Substitutions at a Nanobody Interface with a Shewanella N-Acetyltransferase

The target is an N-acetyltransferase from Shewanella, and the sequence shown may be only one domain of it.

Target sequence: MSSIQTQSKPYLFITINDDQVDFTSTFVPDNLRGQGFAEKLVRYGLSWAKAANLEVKASCWYVQKFL

Starting nanobody sequence: QVQLVESGGGLVQAGGSLRLSCAASGRTDSINYMGWFRQAQGKEREFVATIDVYVGILYYTNSVKGRFTISRDDATNTVYLQMNSLKPEDTAIYYCAANVATEGPRVNRPYEYNYWGQGTQVTVSS

Co-folded model of the target and the binder:
Amino acid sequence: MSSIQTQSKPYLFITINDDQVDFTSTFVPDNLRGQGFAEKLVRYGLSWAKAANLEVKASCWYVQKFL
Amino acid sequence: QVQLVESGGGLVQAGGSLRLSCAASGRTDSINYMGWFRQAQGKEREFVATIDVYVGILYYTNSVKGRFTISRDDATNTVYLQMNSLKPEDTAIYYCAANVATEGPRVNRPYEYNYWGQGTQVTVSS
Repeated sequence: MSSIQTQSKPYLFITINDDQVDFTSTFVPDNLRGQGFAEKLVRYGLSWAKAANLEVKASCWYVQKFL
Repeated sequence: QVQLVESGGGLVQAGGSLRLSCAASGRTDSINYMGWFRQAQGKEREFVATIDVYVGILYYTNSVKGRFTISRDDATNTVYLQMNSLKPEDTAIYYCAANVATEGPRVNRPYEYNYWGQGTQVTVSS
């Protein structure tokens, strides 16, 4: 019951270690691909990291495109 | 005003699993993000995980990556923390916390959270 509804939506996974963050993965369900959801989510997350004055790394290859 | 009530804590052997729940009530439409902190005896309260209630961003402290999963049920205003592969080092009081009204960006800092639950004890035996 608990996390099942998040599987059908786009998500961005971030890990935080003190003042450093790692954008580790992005996920877009197959039926939502090709509509720019991953780009919007990544840009939102990067804006958050900038506002929080955090040091960013991107283990996720997709996120690296925006750095 | 927001009230947070945790449940699901307990005693479990290392390698086991627990699921914590945090039910929010009151003016829950003003919550910006909601998550979990923990405090082991003799240590400072530390960040575990938070979920942004508006967008699909899940935040975790590095030490629980791959073992803990945060999720939210919008219909019941309940946030869950599924804790797998538990270690004795995960032993702590787990607190639910919510950011309301003033949306600060440092989701891993306790000072960003306006409302706190009473805590639920998690004990992991070796």

The structures and binding outcomes described here all came from computer prediction; none was measured in a laboratory.

1. The first variant carried P105N. P105 sits in CDR3, where its backbone hydrogen-bonded to the target's W48 and its ring packed against A51 and A52 on the same helix. With P105N, this binder was predicted to grip the target better. N105 kept the backbone hydrogen bond and packed against W48 and A52. So small a shift does not clearly explain the gain. P105N was carried into the parent sequence.

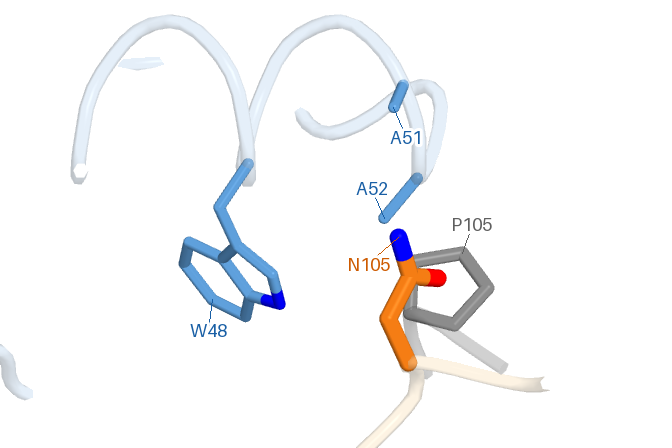
P105N in close-up, with the old side chain gray, the new one orange and target residues W48, A51 and A52 blue. Each close-up shows one of several predicted models, with close polar atoms joined by dashes; some don't hold up in repeat predictions, and the text doesn't count them.

2. The next variant combined Y59K and R106L. In CDR2, Y59 packed against the target's I14, I16 and W48. In CDR3, R106 formed a salt bridge with D19, hydrogen-bonded to the backbone of A52 and packed against L54. Together, Y59K and R106L were predicted to make the binder bind far worse. The model could not place either new residue reliably. Lysine's charge probably suited the greasy surface around I14 and I16 poorly, but the two effects cannot be separated. The parent sequence stayed unchanged.

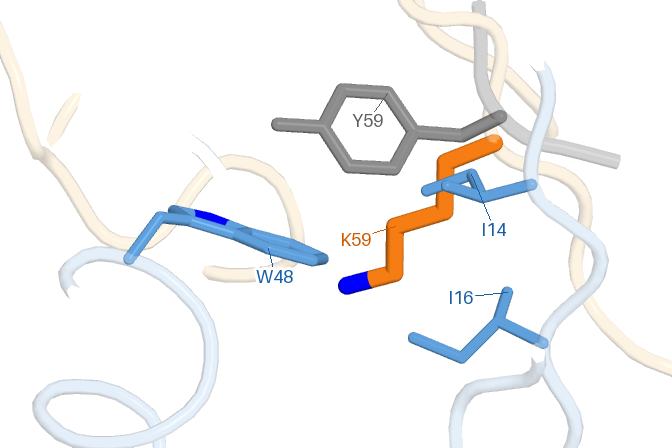
Y59K in close-up, with target residues I14, I16 and W48.

3. This variant carried V55T, G56S, Y59W and R109M. In the parent sequence, V55 packed against the target's Y44, G56 paired backbone to backbone with L12, Y59 covered I14, I16 and W48, and R109 formed a salt bridge with D19. The predicted affinity flag was DOWN. T55 and W59 kept their partners, but S56 made only glancing contacts and M109 had no lasting one. Losing the positive charge opposite D19 may have contributed. None of the four was kept.

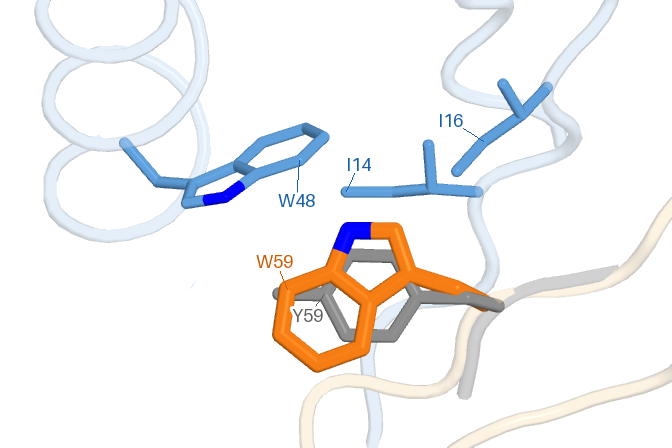
Y59W in close-up, with target residues I14, I16 and W48.

4. Y59F was tested alone. It removed only the hydroxyl from the tyrosine that packed against the target's I14, I16 and W48. The binder with Y59F was predicted to match the parent sequence. F59 rested on the same three residues, which suggests that the aromatic ring mattered more here than the hydroxyl. The parent sequence kept Y59.

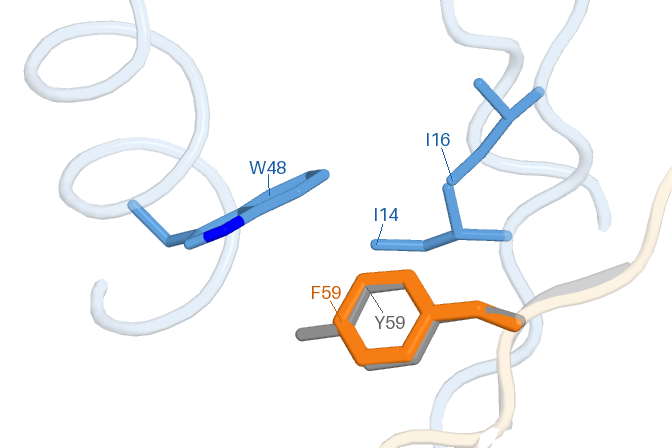
Y59F in close-up, with target residues I14, I16 and W48.

5. Next came Y59S with N105S. Y59 packed against the target's I14, I16 and W48, while N105 packed against W48 and A52 and hydrogen-bonded to W48 through its backbone. The pair was predicted to hurt binding. S59 only grazed I14 and I16, and S105 kept just the backbone hydrogen bond. Serine was probably too small to fill the space at 59. Neither substitution was carried forward.

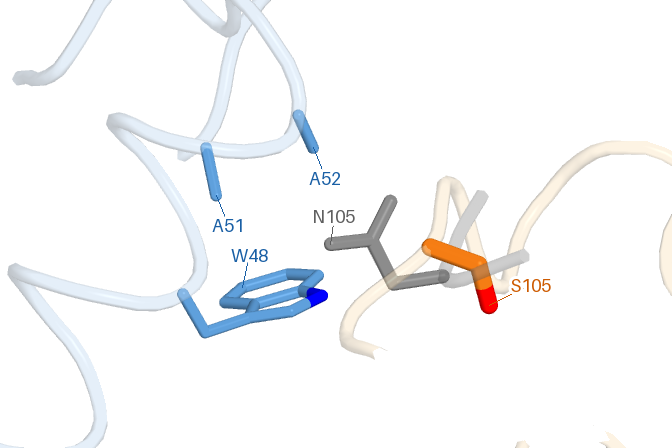
N105S in close-up, with target residues W48, A51 and A52.

6. This variant paired G56Y with R106M. G56 matched its backbone to that of the target's L12, while R106 held D19 by a salt bridge, hydrogen-bonded to the backbone of A52 and packed against L54. With both changes, this binder was predicted to grip the target far worse. Y56 kept the backbone pairing and added packing on K9 and Y11, but M106 merely packed against A52. Methionine cannot replace arginine's charge or hydrogen bonding, a likely part of the loss. The parent sequence stood.

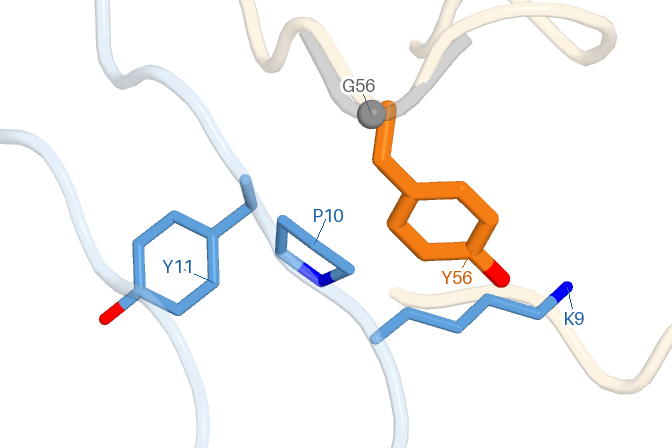
G56Y, from the variant that also carried R106M, with target residues K9, P10 and Y11.

7. G56Y was then tested by itself, again replacing the glycine whose backbone paired with the target's L12. G56Y was predicted to make the binder bind worse. The pairing survived, and Y56 packed against K9 and Y11, so the contacts do not explain the loss; the added bulk may simply have fitted badly. Because the drop was smaller than with R106M present, the methionine probably did harm of its own. G56 was retained.

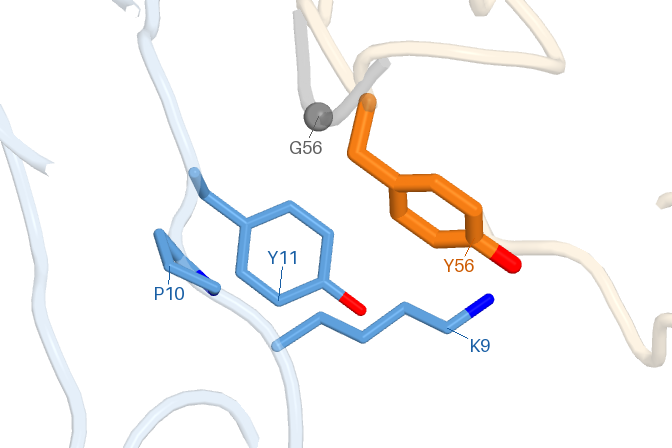
G56Y as a single substitution, with target residues K9, P10 and Y11.

8. G56Y returned alongside R109N. G56 supplied the backbone pairing with the target's L12, and R109 the salt bridge with D19. The predicted affinity flag was DOWN, by a wide margin. Y56 now hydrogen-bonded to K9 and packed against K9 and Y11, but its pairing with L12 was gone, and N109 found no stable partner. As G56Y alone had lost less, R109N probably added to the damage, consistent with a lost charge attraction to D19. Neither substitution was kept.

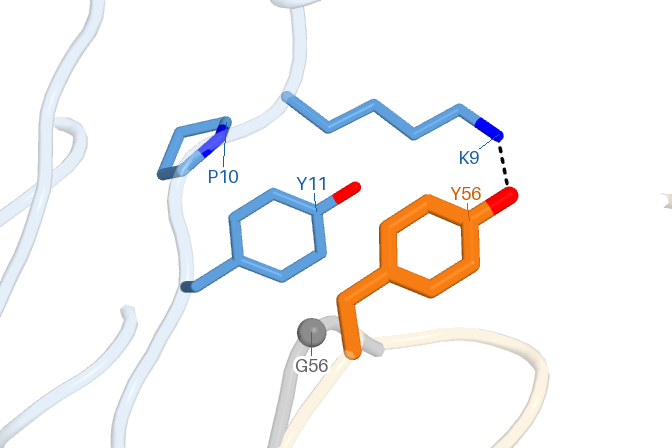
G56Y, from the variant that also carried R109N, with target residues K9, P10 and Y11.

9. V55F and N105Y enlarged two side chains. V55 packed against the target's Y44; N105 packed against W48 and A52 and hydrogen-bonded to W48 through its backbone. The binder with both was predicted to underperform the parent sequence. F55 still met Y44, and Y105 kept its hydrogen bond while spreading over W48, A51 and A52. The contacts offer no clear reason for the loss. The parent sequence was unchanged.

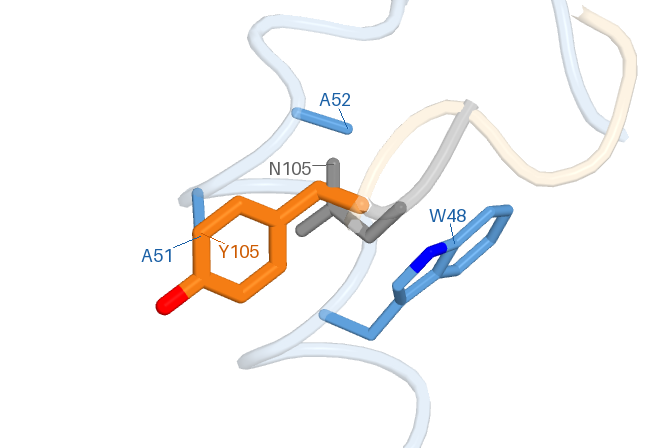
N105Y in close-up, with target residues W48, A51 and A52.

10. Y59V was combined with V107F. Y59 packed against the target's I14, I16 and W48, while nearby V107, in CDR3, only brushed I16 and W48. The combination was predicted to hurt binding. V59 reached I14 and I16 but not W48, which F107 now packed against. Moving the aromatic ring to 107 apparently did not make up for the smaller side chain at 59. Both substitutions were dropped.

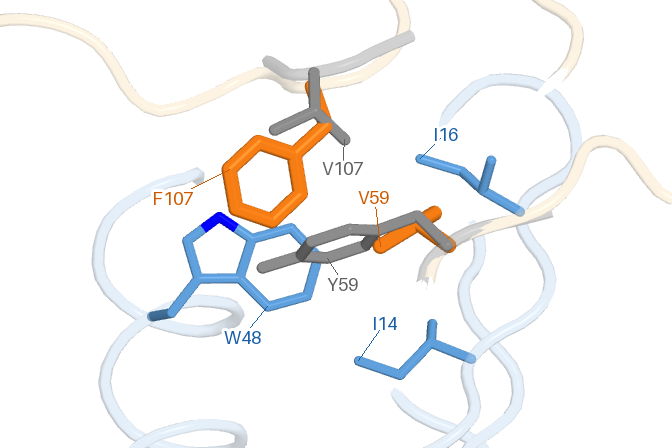
Y59V and V107F in close-up, with target residues I14, I16 and W48.

11. V55T was examined alone. V55 packed against the target's Y44 from CDR2. With V55T, this binder was predicted to grip the target worse. T55 still packed against Y44, but the neighboring G56 lost its backbone pairing with L12, and N108 lost its hydrogen bond to the backbone of D18. Threonine's added polarity may have suited this greasy spot less well. V55 stayed in the parent sequence.

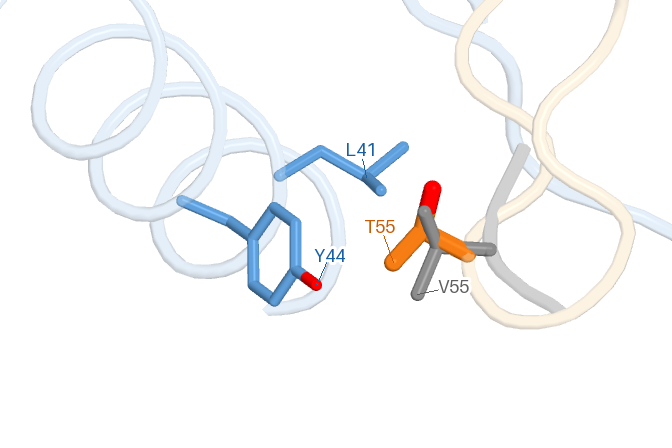
V55T in close-up, with target residues L41 and Y44.

12. The next variant joined N99I to N108H, both in CDR3. N99 had no lasting contact with the target; N108 packed against I16 and hydrogen-bonded to the backbone of D18. N99I with N108H was predicted to make the binder bind better. I99 still touched nothing consistently, while H108 kept both earlier contacts and added packing on L54. Histidine's larger ring may have helped, though the two substitutions were never separated. Both joined P105N in the parent sequence.

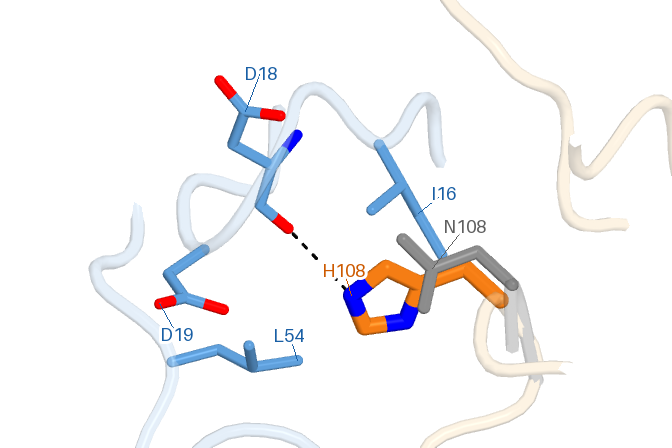
N108H in close-up, with target residues I16, D18, D19 and L54.

13. Four substitutions followed: Y33K, L58P, Y59V and R106Y. Y33 barely reached the target's W48. L58 packed against Y11 and F13 and paired its backbone with L12 and I14. Y59 covered I14, I16 and W48. R106 bridged to D19, packed against A52 and hydrogen-bonded to the backbones of A52 and N53. The predicted affinity flag was DOWN, again by a wide margin. No trustworthy placement emerged for any of the four. Proline's rigid ring may have disturbed the pairing at 58, but the blame cannot be divided. All four were discarded.

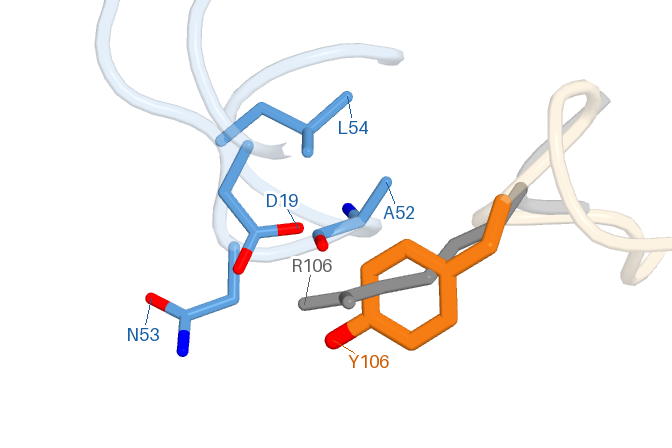
R106Y, with the variant laid onto the earlier design's pose, and target residues D19, A52, N53 and L54.

14. N114D replaced a CDR3 residue that made no lasting contact with the target. The binder with N114D was predicted to match the parent sequence. D114 remained out of contact, so its new negative charge probably had little to act on. N114 was kept.

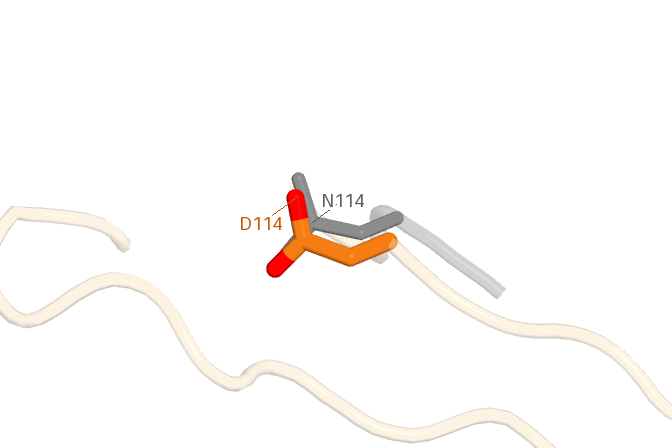
N114D in close-up; no target residue is close enough to be drawn.

15. T102S trimmed another CDR3 residue without a lasting target contact. T102S was predicted to leave binding essentially unchanged. S102 also stayed clear of the target, as might be expected to matter little for so small a change in size. The parent sequence kept T102.

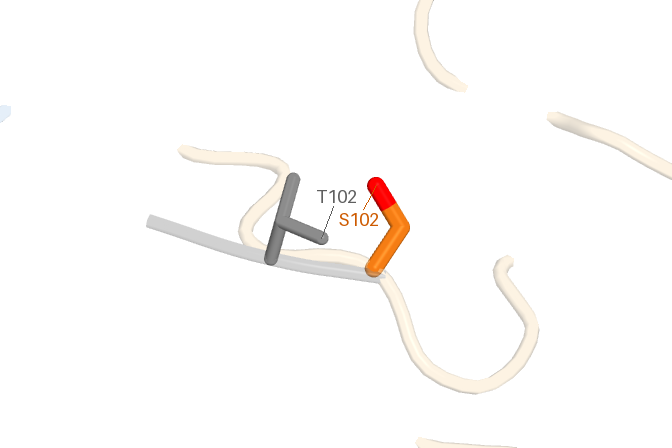
T102S in close-up; no target residue is close enough to be drawn.

16. This variant carried G56F, I57W, N105Y and R106K. G56 paired with the backbone of the target's L12, and I57 nestled among L12, I14, L41 and Y44. N105 hydrogen-bonded to W48 through its backbone, and R106 engaged D19, A52 and N53. With these four changes, this binder was predicted to grip the target far worse. None of the new residues could be placed with confidence. Three of them were much bulkier than before, which may have crowded the interface. The parent sequence remained.

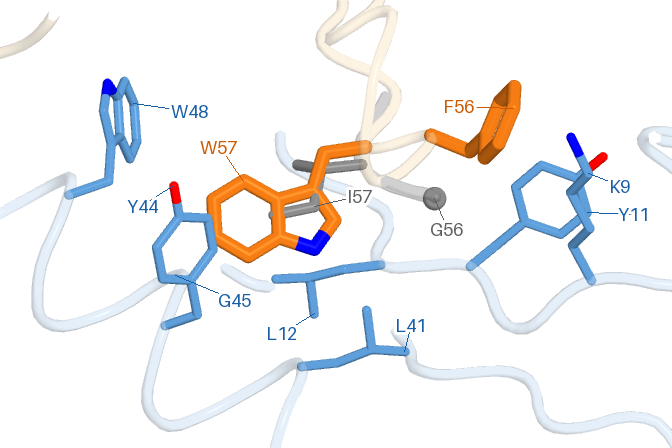
I57W and G56F in close-up, with target residues K9, Y11, L12, L41, Y44, G45 and W48.

17. M34E, Y54N, N105P and R106Q were made together. M34 and Y54 had no lasting target contact. N105 hydrogen-bonded to W48 through its backbone, while R106 bridged to D19, packed against A52 and hydrogen-bonded to the backbones of A52 and N53. The set was predicted to make the binder bind better. P105, the starting residue restored, kept its hydrogen bond. Q106 lost the salt bridge but still hydrogen-bonded to the backbone of A52 and packed against L54. These contacts do not explain the gain, nor show which substitution produced it. All four entered the parent sequence.

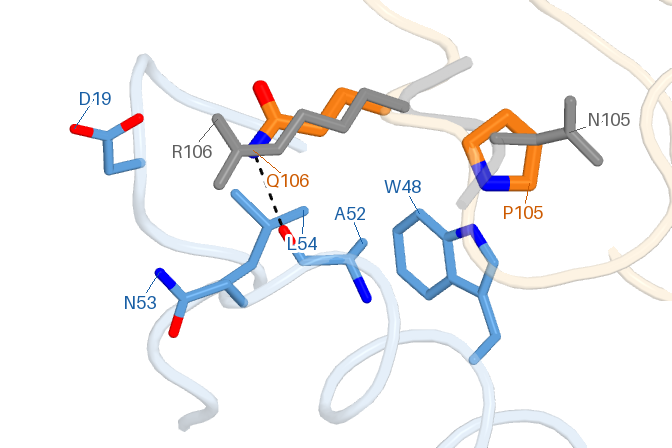
R106Q and N105P in close-up, with target residues D19, W48, A52, N53 and L54.

18. The last variant carried N32D, G56P, Q106R and H108D. N32 had no lasting contact, and G56 paired with the backbone of the target's L12. Q106 hydrogen-bonded to the backbone of A52 and packed against L54; H108 packed against I16 and L54 and hydrogen-bonded to the backbone of D18. The predicted affinity flag was DOWN, by a wide margin. P56 kept its pairing, and R106 regained the D19 salt bridge, but D108 retained only I16. A negative charge near D18 and D19 was probably unfavorable, though other substitutions may share the blame. None was kept.

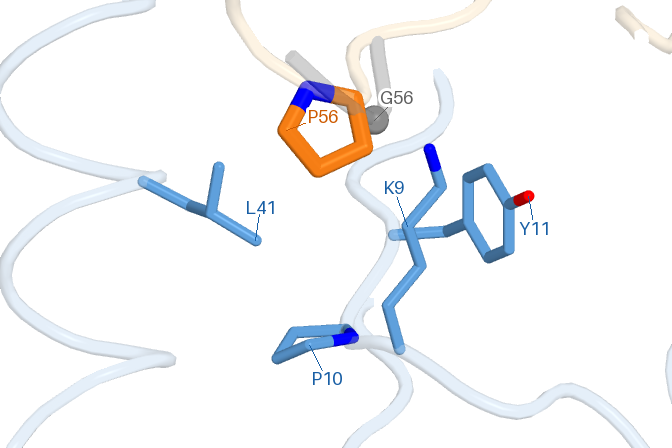
G56P in close-up, with target residues K9, P10, Y11 and L41.

The overall best was therefore the parent sequence reached with the seventeenth variant, predicted to bind far better than the start. It differs from the start by M34E, Y54N, N99I, R106Q and N108H.

Final nanobody sequence: QVQLVESGGGLVQAGGSLRLSCAASGRTDSINYEGWFRQAQGKEREFVATIDVNVGILYYTNSVKGRFTISRDDATNTVYLQMNSLKPEDTAIYYCAAIVATEGPQVHRPYEYNYWGQGTQVTVSS

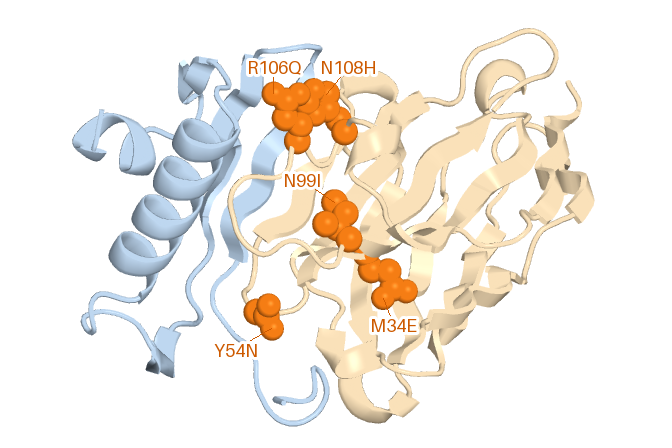
The whole final complex, with the target pale blue, the binder pale orange and the side chains that differ from the start shown as orange spheres.

What this target wants from a binder, as far as the predictions show, is a greasy CDR2 beside a polar, well-placed CDR3. They favor V55 over threonine, and glycine at 56, where tyrosine alone was costly. I57 and L58 fill greasy ground around L12, I14, L41 and Y44, and Y11 and F13; their replacements appeared only in losing combinations. Position 59 favors an aromatic ring: phenylalanine matched tyrosine, while serine, valine and lysine appeared only in variants that lost.

In CDR3, the predictions favor R109 facing D18 and D19, and histidine at 108, though histidine's benefit was never isolated. Position 106 seems to need a side chain that can hydrogen-bond to the backbone of A52; glutamine served within a winning combination, whereas methionine appeared harmful. Position 105 accepted both asparagine and proline, with its backbone bond to W48 intact. The predictions advise against bulk at 56, lost charge at 109 and, more tentatively, negative charge at 108. They also warn against counting contacts: several variants gained a salt bridge between the binder's D74 and the target's K9, and none was predicted to improve.